# A nanobody against TBC1 domain family member 25

The target was TBC1 domain family member 25 from Passeriformes, possibly a single domain of it: MAAAAGGGVSPGGGAALEEESEVVRVRVKKSEGQQPPEFRSFAVDPQITSLDVLQHILARAFDLQGKKSFSLSFAARDGQGQDTFVPLLSDSDLVTAFTWARPILRLRLDVRNPPESE

The starting nanobody, numbered sequentially rather than by an antibody scheme, was: QVQLVESGGGLVQAGGSLRLSCAASGRTSSIDNMGWFRQAQGKEREFVATILLFIGRTYYTNSVKGRFTISRDDATNTVYLQMNSLKPEDTAIYYCAAKVNIDPWRPIKADAYDYWGQGTQVTVSS

The predicted pose of the binder on its target:
């Protein structure tokens, strides 16, 4: 069962801000074709981290700005203790993802290849 | 490096308005966001507003929402704080700040900012 959205966490900005709120540690695994995976970790304030902000931060971190598109998903643990990766497609999905950060939010970043043409 | 220069402070009656400016110079292309903080006498520096330059999102502390507006003029690398409906509790030194590091991503905390202006005094009389 997916975790319900956190009751006290506002989706990506526009809501009341709390200066004493806790940051979330994020660990990201980048996958691109046959290349070895890359990992980065950093901390974000969930009150001001909307999906578009997170995408900007990750594009900077992995040097993808203006060059490549990618998709994001987060690890959620199923009822058998195995990770299931849930796509991040909206600010609402990101709010859900933050409720699964205990203590680390695990993300997968998949770089998209151009469509095959011929 | 980045240099920030504030202007526009002064004395105003309650209910009045002021517009603060912060001109950025130097290596401004590396700035992710610019913000305003304020420090009243005897208090800690507190967050007021920030603008994320790459997407234009803005954030405000609760006590200024609906009264203050942060904006940017891309042509001049200048950020503004339009302060309307001013109250005596808005009296403080206002500081402009710039953030170039993405880790930690916490632009509502002063310690996450890398460059600071000198501050400009705003005094609101009743």
């Amino acid at each position: 069962m997916a975790a319900a959205a956190g009751g006290g966490v506002s989706p990506g900005g526009g809501a009341a801000l709390e200066e004493e709120s806790e940051v979330v540690r994020v660990r990201v695994k980048k996958s691109e074709g046959q290349q070895p995976p890359e990992f980065r970790s950093f901390a974000v304030d969930p009150q001001i981290t909307s999906l578009d902000v997170l995408q900007h931060i990750l594009a900077r971190a992995f040097d993808l700005q203006g060059k490549k598109s990618f998709s994001l998903s987060f690890a959620a643990r199923d009822g058998q203790g195995q990770d299931t990766f849930v796509p991040l497609l909206s600010d609402s999905d990101l709010v859900t993802a933050f409720t699964w950060a205990r203590p680390i939010l695990r993300l997968r970043l998949d770089v998209r290849n151009p469509p095959e043409s011929e | 490096q980045v240099q920030l220069v504030e202007s526009g402070g002064g004395l105003v009656q309650a209910g009045g308005s002021l517009r603060l400016s912060c001109a950025a110079s130097g290596r401004t292309s590396s700035i992710d966001n610019m913000g305003w903080f304020r420090q009243a006498q005897g208090k800690e520096r507190e967050f007021v507003a920030t603008i994320l330059l790459f997407i234009g999102r803005t954030y405000y502390t609760n006590s200024v929402k609906g009264r203050f507006t942060i904006s940017r003029d891309d042509a001049t690398n200048t950020v503004y704080l339009q302060m309307n409906s001013l109250k005596p509790e808005d009296t403080a030194i206002y500081y402009c700040a710039a953030k170039v590091n993405i880790d930690p991503w916490r632009p509502i905390k002063a310690d996450a900012y890398d460059y600071w202006g000198q501050g400009t005094q705003v005094t609101v009389s009743s």

All structures and binding effects here were computed, so experiments might tell a different story.

## The CDR3 and CDR2 loops

We began with I108P/K109R in CDR3, which ranked far worse than the starting design, our first baseline. The binder's I108 had only grazed the target, while K109 had hydrogen-bonded to the backbone of target E19 and formed a salt bridge with E20. The model could not place the mutant with confidence. Proline restricts the backbone and may have distorted the loop, though this candidate did not separate the two mutations.

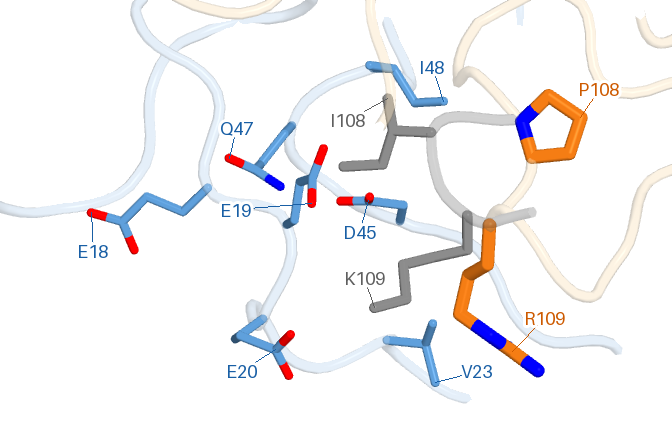
I108P/K109R is laid onto the earlier pose near target E19, E20 and D45, with old side chains gray, new ones orange and target residues blue. The close-ups each come from a single predicted structure, whose polar contacts are dashed; only those that persist from model to model count as bonds in the text.

F54S/P107S was far less likely to bind, by the model. F54 in CDR2 had rested against target H56, and P107 in CDR3 against target I48. With serines there, no reliable arrangement emerged. A small polar side chain was probably a poor substitute for a nonpolar ring at one or both sites.

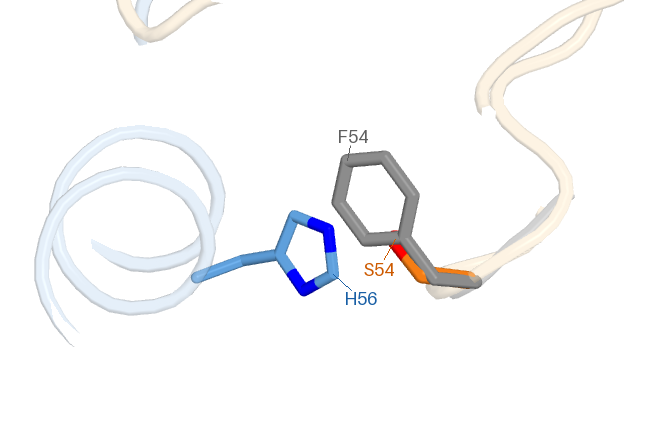
F54S is overlaid on the earlier pose beside target H56.

D103G/W105R/R106K, all in CDR3, was predicted to diminish binding sharply. The binder's W105 had paired its backbone with target A43 and D45 and set its ring among V44, I48, V53 and I57. On either side, D103 had touched target F42 and A43, and R106 had formed a salt bridge with target D45. The mutant had no dependable placement. Putting a charge into that hydrophobic patch was a plausible cause, but the other mutations could have contributed.

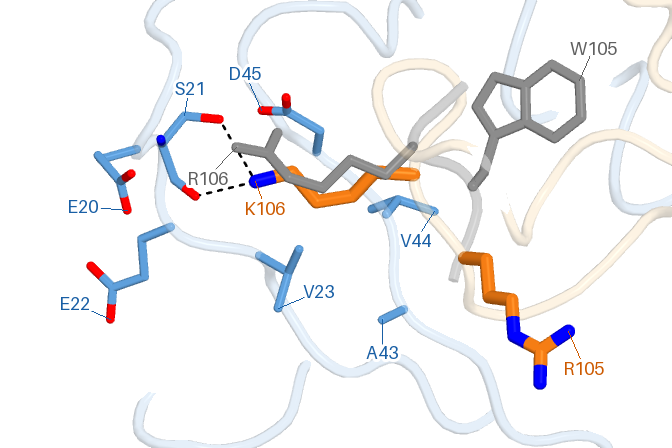
W105R and R106K appear with target S21, V23, A43, V44 and D45.

## The target's helix

D32F in CDR1 ranked better and became the baseline. The aspartate had made a hydrogen bond to target H56 and a salt bridge with R60, whereas phenylalanine lay against I57 and R60 on that helix. Elsewhere, binder W105 gained a hydrogen bond to the backbone of target I48, and binder I102 lost touch with target A61. Arginine has a long aliphatic stem, and covering it along with I57 may have been worth more than a charge pair.

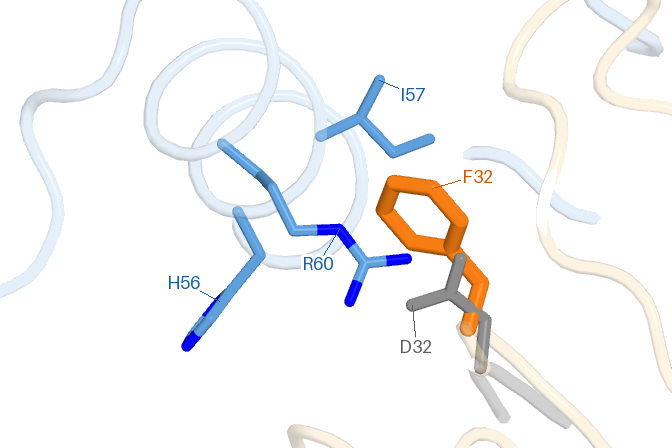
D32F is shown beside target H56, I57 and R60.

R57K in CDR2 ranked about the same, so arginine stayed. Lysine kept the hydrogen bond to target S50 and the salt bridge with D52, and also touched V9. In CDR3, W105 lost its hydrogen bond to target I48, and R106 its salt bridge with target D45. Either long, positive side chain seemed to suit this acidic end of the helix.

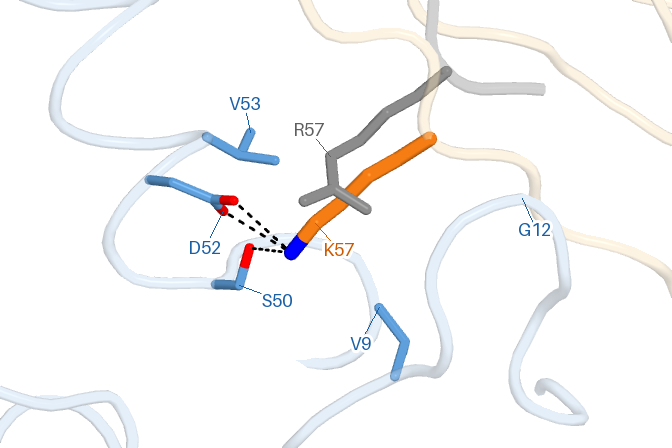
R57K appears with target V9, S50, D52 and V53.

F32D/I102Y was expected to be a much weaker binder. The restored D32 recovered its salt bridge with target R60 but gave up the aromatic packing. In CDR3, I102 had touched target F42 and I57, while tyrosine kept only I57. The backbone of binder S30 also lost its hydrogen bond to target R60. Because this loss exceeded the earlier gain from D32F, the bulkier tyrosine probably carried a cost of its own.

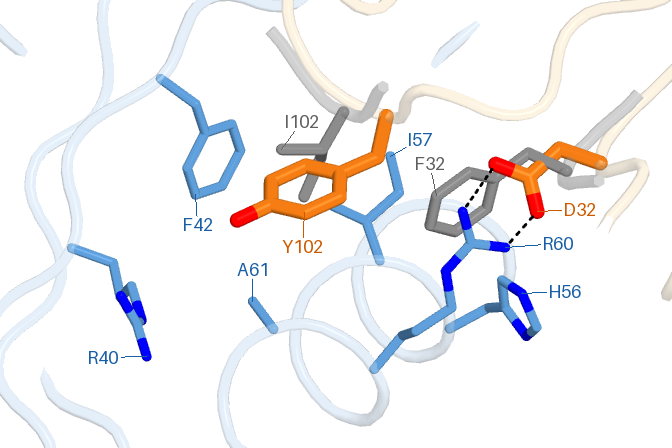
F32D/I102Y is drawn among target F42, H56, I57, R60 and A61.

## The acidic loop and nearby contacts

K109R alone left predicted binding essentially unchanged and was not kept. Arginine preserved the hydrogen bond to the backbone of target E19 and leaned against that residue, but the salt bridge with E20 disappeared, as did the one between binder R106 and target D45. This tolerance pointed to I108P as the likelier problem in the first candidate.

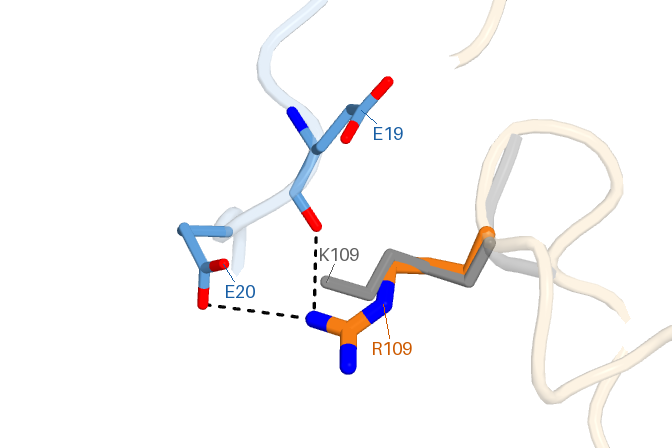
K109R is shown next to target E19 and E20.

R106A also ranked level with the baseline, which stayed in place. The arginine had hydrogen-bonded to target E19 and S21, lain against V23 and paired its charge with D45. Alanine merely brushed V23 and D45. Meanwhile, binder K109 found the backbone of target S21, and binder W105 reached target T49. These adjustments may have compensated, or the arginine's polar contacts may have offered little advantage over contacts with water.

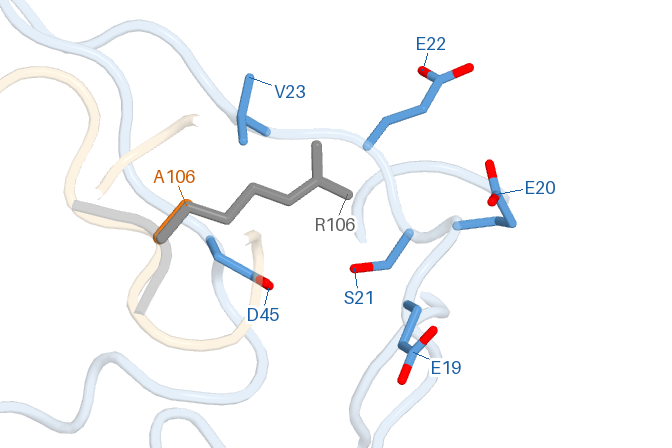
R106A appears with target E19, S21, V23 and D45.

I31Y/R106I/P107M ranked far worse. I31 in CDR1 had just skimmed target R60, R106 had reached target S21, V23 and D45, and P107 had sat against target I48. The model found no convincing complex afterward. Since alanine had been tolerated at 106, losing arginine was an unlikely explanation by itself. A branched residue there, the loss of proline's rigidity or added bulk in CDR1 could each have mattered.

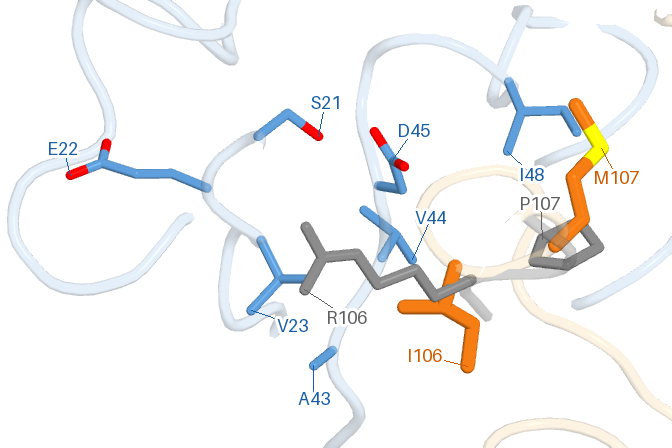
R106I and P107M are laid onto the earlier pose near target V23, D45 and I48.

By the model, R57S/D103A/R106K was much less likely to bind. Each original residue had formed a salt bridge: R57 with target D52, D103 with target R25, and R106 with target D45. Serine and alanine could not supply those charges, although lysine remained positive. The losses may have added up, but the mutant's position was too uncertain to read new contacts.

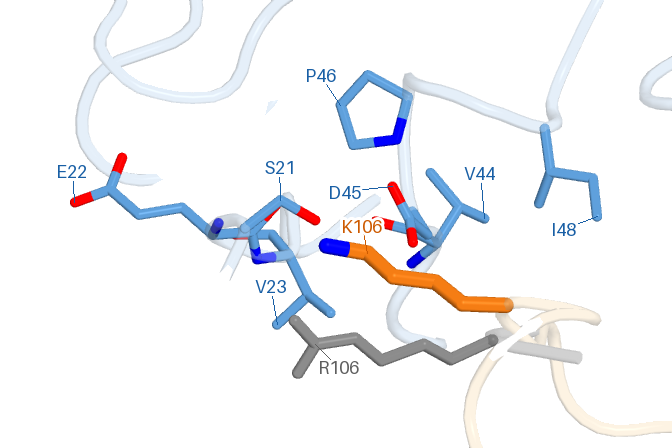
R106K is superimposed on the earlier pose beside target S21, V23 and D45.

## The strand edge and hydrophobic patch

P104L/W105F in CDR3 was predicted to boost binding, and both mutations joined D32F in the baseline. Proline had scarcely reached target A43, whereas leucine settled against it. F105 retained the backbone pairing and hydrophobic contacts of tryptophan, losing the hydrogen bond to target I48 but touching T49. Binder D103 now paired backbone to backbone with target A43, and binder I102 traded target F42 for R60 and A61. The loop seemed to fit the strand edge better, though neither mutation could take sole credit.

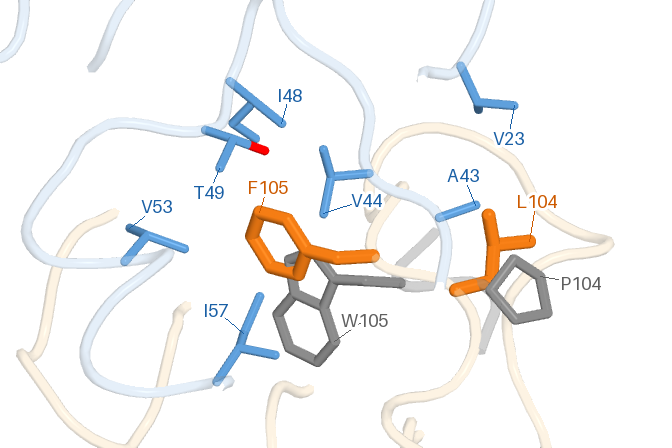
P104L/W105F is shown among target A43, V44, I48, T49, V53 and I57.

D103S/F105Y was expected to be a far weaker binder. Both positions kept their backbone pairing, and tyrosine held the same packing partners while adding a hydrogen bond to the backbone of target I48. Only the packing of binder R106 against target D45 was lost, so the contacts did not explain the drop. Burying a hydroxyl or removing the negative charge at 103 remained possible causes.

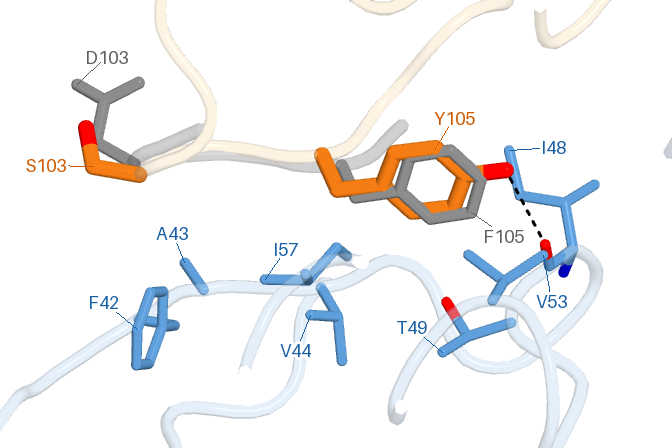
D103S/F105Y appears with target F42, A43, I48 and V53.

## Around the central patch

F54Y/R57S/K109Q ranked worse. F54 had pressed against target V53 and H56, but tyrosine only grazed H56 and R60. S57 lost arginine's links to target S50 and D52, Q109 lost lysine's hold on target E19, and the binder shifted. Removing positive charges opposite acidic residues plausibly hurt, although the looser aromatic contact could also have mattered.

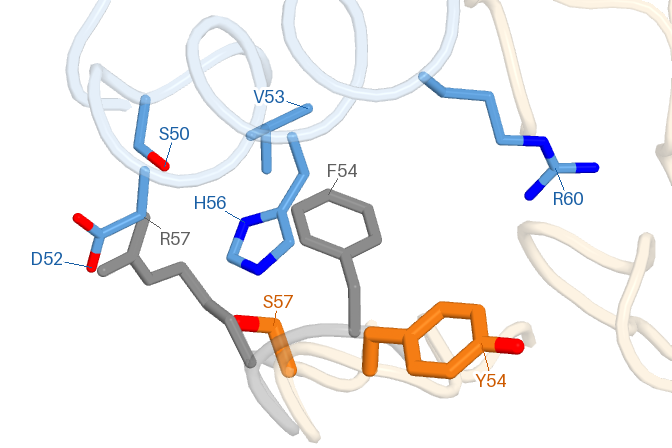
F54Y and R57S are drawn beside target S50, D52, V53, H56 and R60.

V100F in CDR3 was predicted to diminish binding. Both residues hydrogen-bonded to target R60 through their backbone, so the larger ring added no contact. Over in CDR2, I55 lost target H56 and R57 lost its hydrogen bond to target S50. The extra bulk may have disturbed how the neighboring loops met the helix.

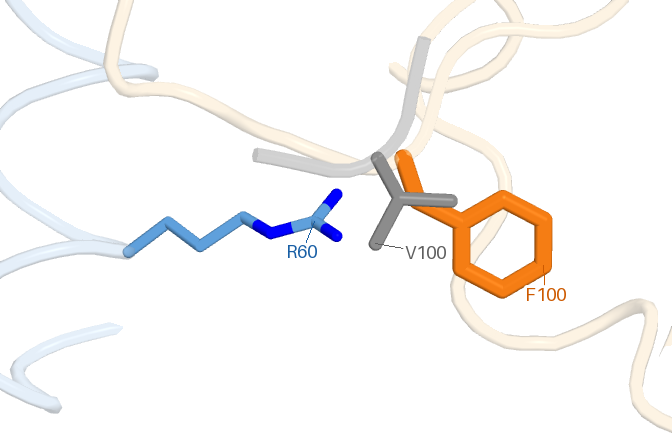
V100F is shown with target R60.

I108S was less likely to bind, according to the model. In this baseline, the CDR3 isoleucine lay against target L17 and E19. Serine made no lasting contact, the binder moved, and its I55 came away from target H56. A nonpolar side chain at 108 apparently helped seat the binder, even though it had looked marginal at the start.

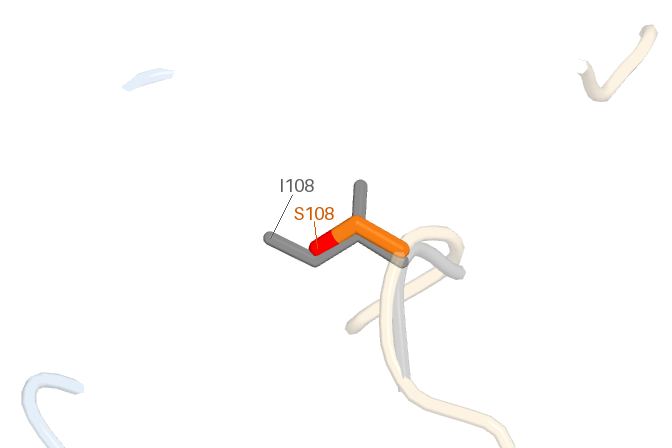
I108S is shown with the old binder laid onto the new pose and no target residue close enough to draw.

I55L/K99Q/D103E was expected to be a stronger binder and became the baseline. In CDR2, leucine kept isoleucine's contact with target H56 and also reached D52. In CDR3, neither residue at 99 steadily touched the target, and E103 preserved the backbone pairing with target A43. The binder shifted, bringing its F32 against target H56 while giving up contacts with target L17, S21 and T49. A closer fit along the helix may have outweighed those losses, but no mutation was tested alone.

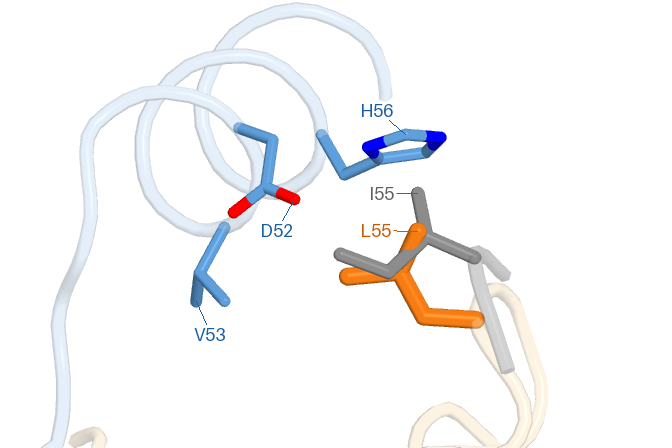
I55L appears beside target D52, V53 and H56.

F105W made little difference to the ranking, and phenylalanine stayed. Tryptophan kept the backbone pairing and the contacts with target V44, V53 and I57, exchanging I48 for packing and a hydrogen bond at T49. The patch seemed to accept either ring. That hinted that P104L had driven the earlier gain, although the surrounding sequence had since changed.

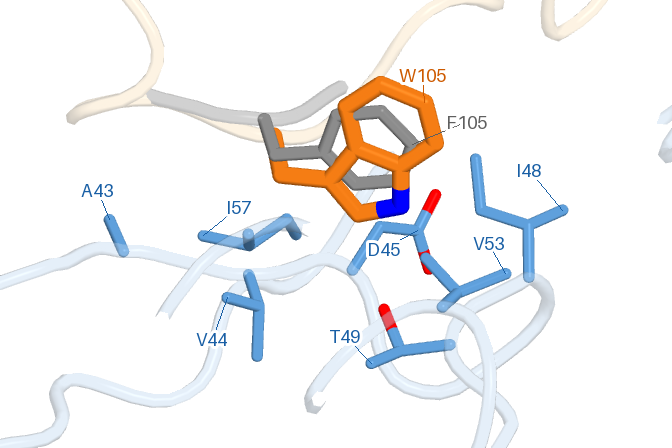
F105W is drawn among target V44, I48, T49, V53 and I57.

## The whole interface

The best design carried D32F/I55L/K99Q/D103E/P104L/W105F. It ranked far better than the start, and its interface was predicted with confidence.

Its sequence was: QVQLVESGGGLVQAGGSLRLSCAASGRTSSIFNMGWFRQAQGKEREFVATILLFLGRTYYTNSVKGRFTISRDDATNTVYLQMNSLKPEDTAIYYCAAQVNIELFRPIKADAYDYWGQGTQVTVSS

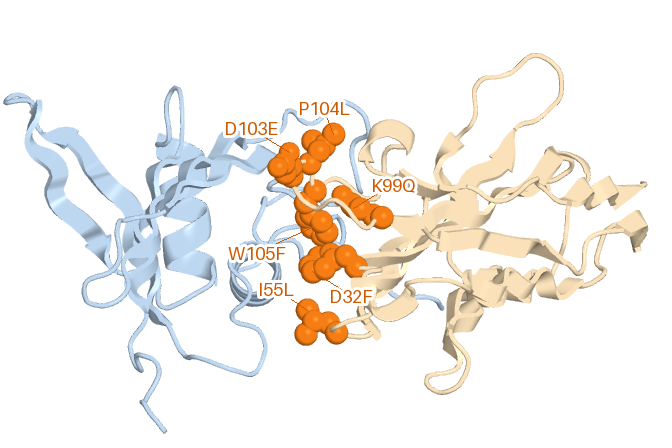
The final complex shows the target in pale blue and the binder in pale orange, with side chains that differ from the start as orange spheres.

So what did this target want from a binder? At the center, the predictions favored a CDR3 whose backbone at 103 and 105 paired with target A43 and D45, with phenylalanine or tryptophan at 105 filling the patch around target V44, I48, V53 and I57. Nonpolar contacts surrounded it, with binder L104 against target A43, and binder Y59 and P107 against target I48.

Along the helix, they favored hydrophobic side chains, here binder F32, F54, L55 and I102, covering target V53, H56, I57 and R60. Arginine or lysine served at binder 57, opposite target D52, and at 109, beside target E19. Every baseline had an acidic residue at 103, though its role was never isolated, while R106 could become alanine despite its many contacts.

The predictions argued against phenylalanine at binder 100 and serine at 108. With less certainty, because these came in combinations, they also disfavored arginine or tyrosine at 105, tyrosine at 102, proline at 108, and the loss of F54, P107 or the positive charge at 57.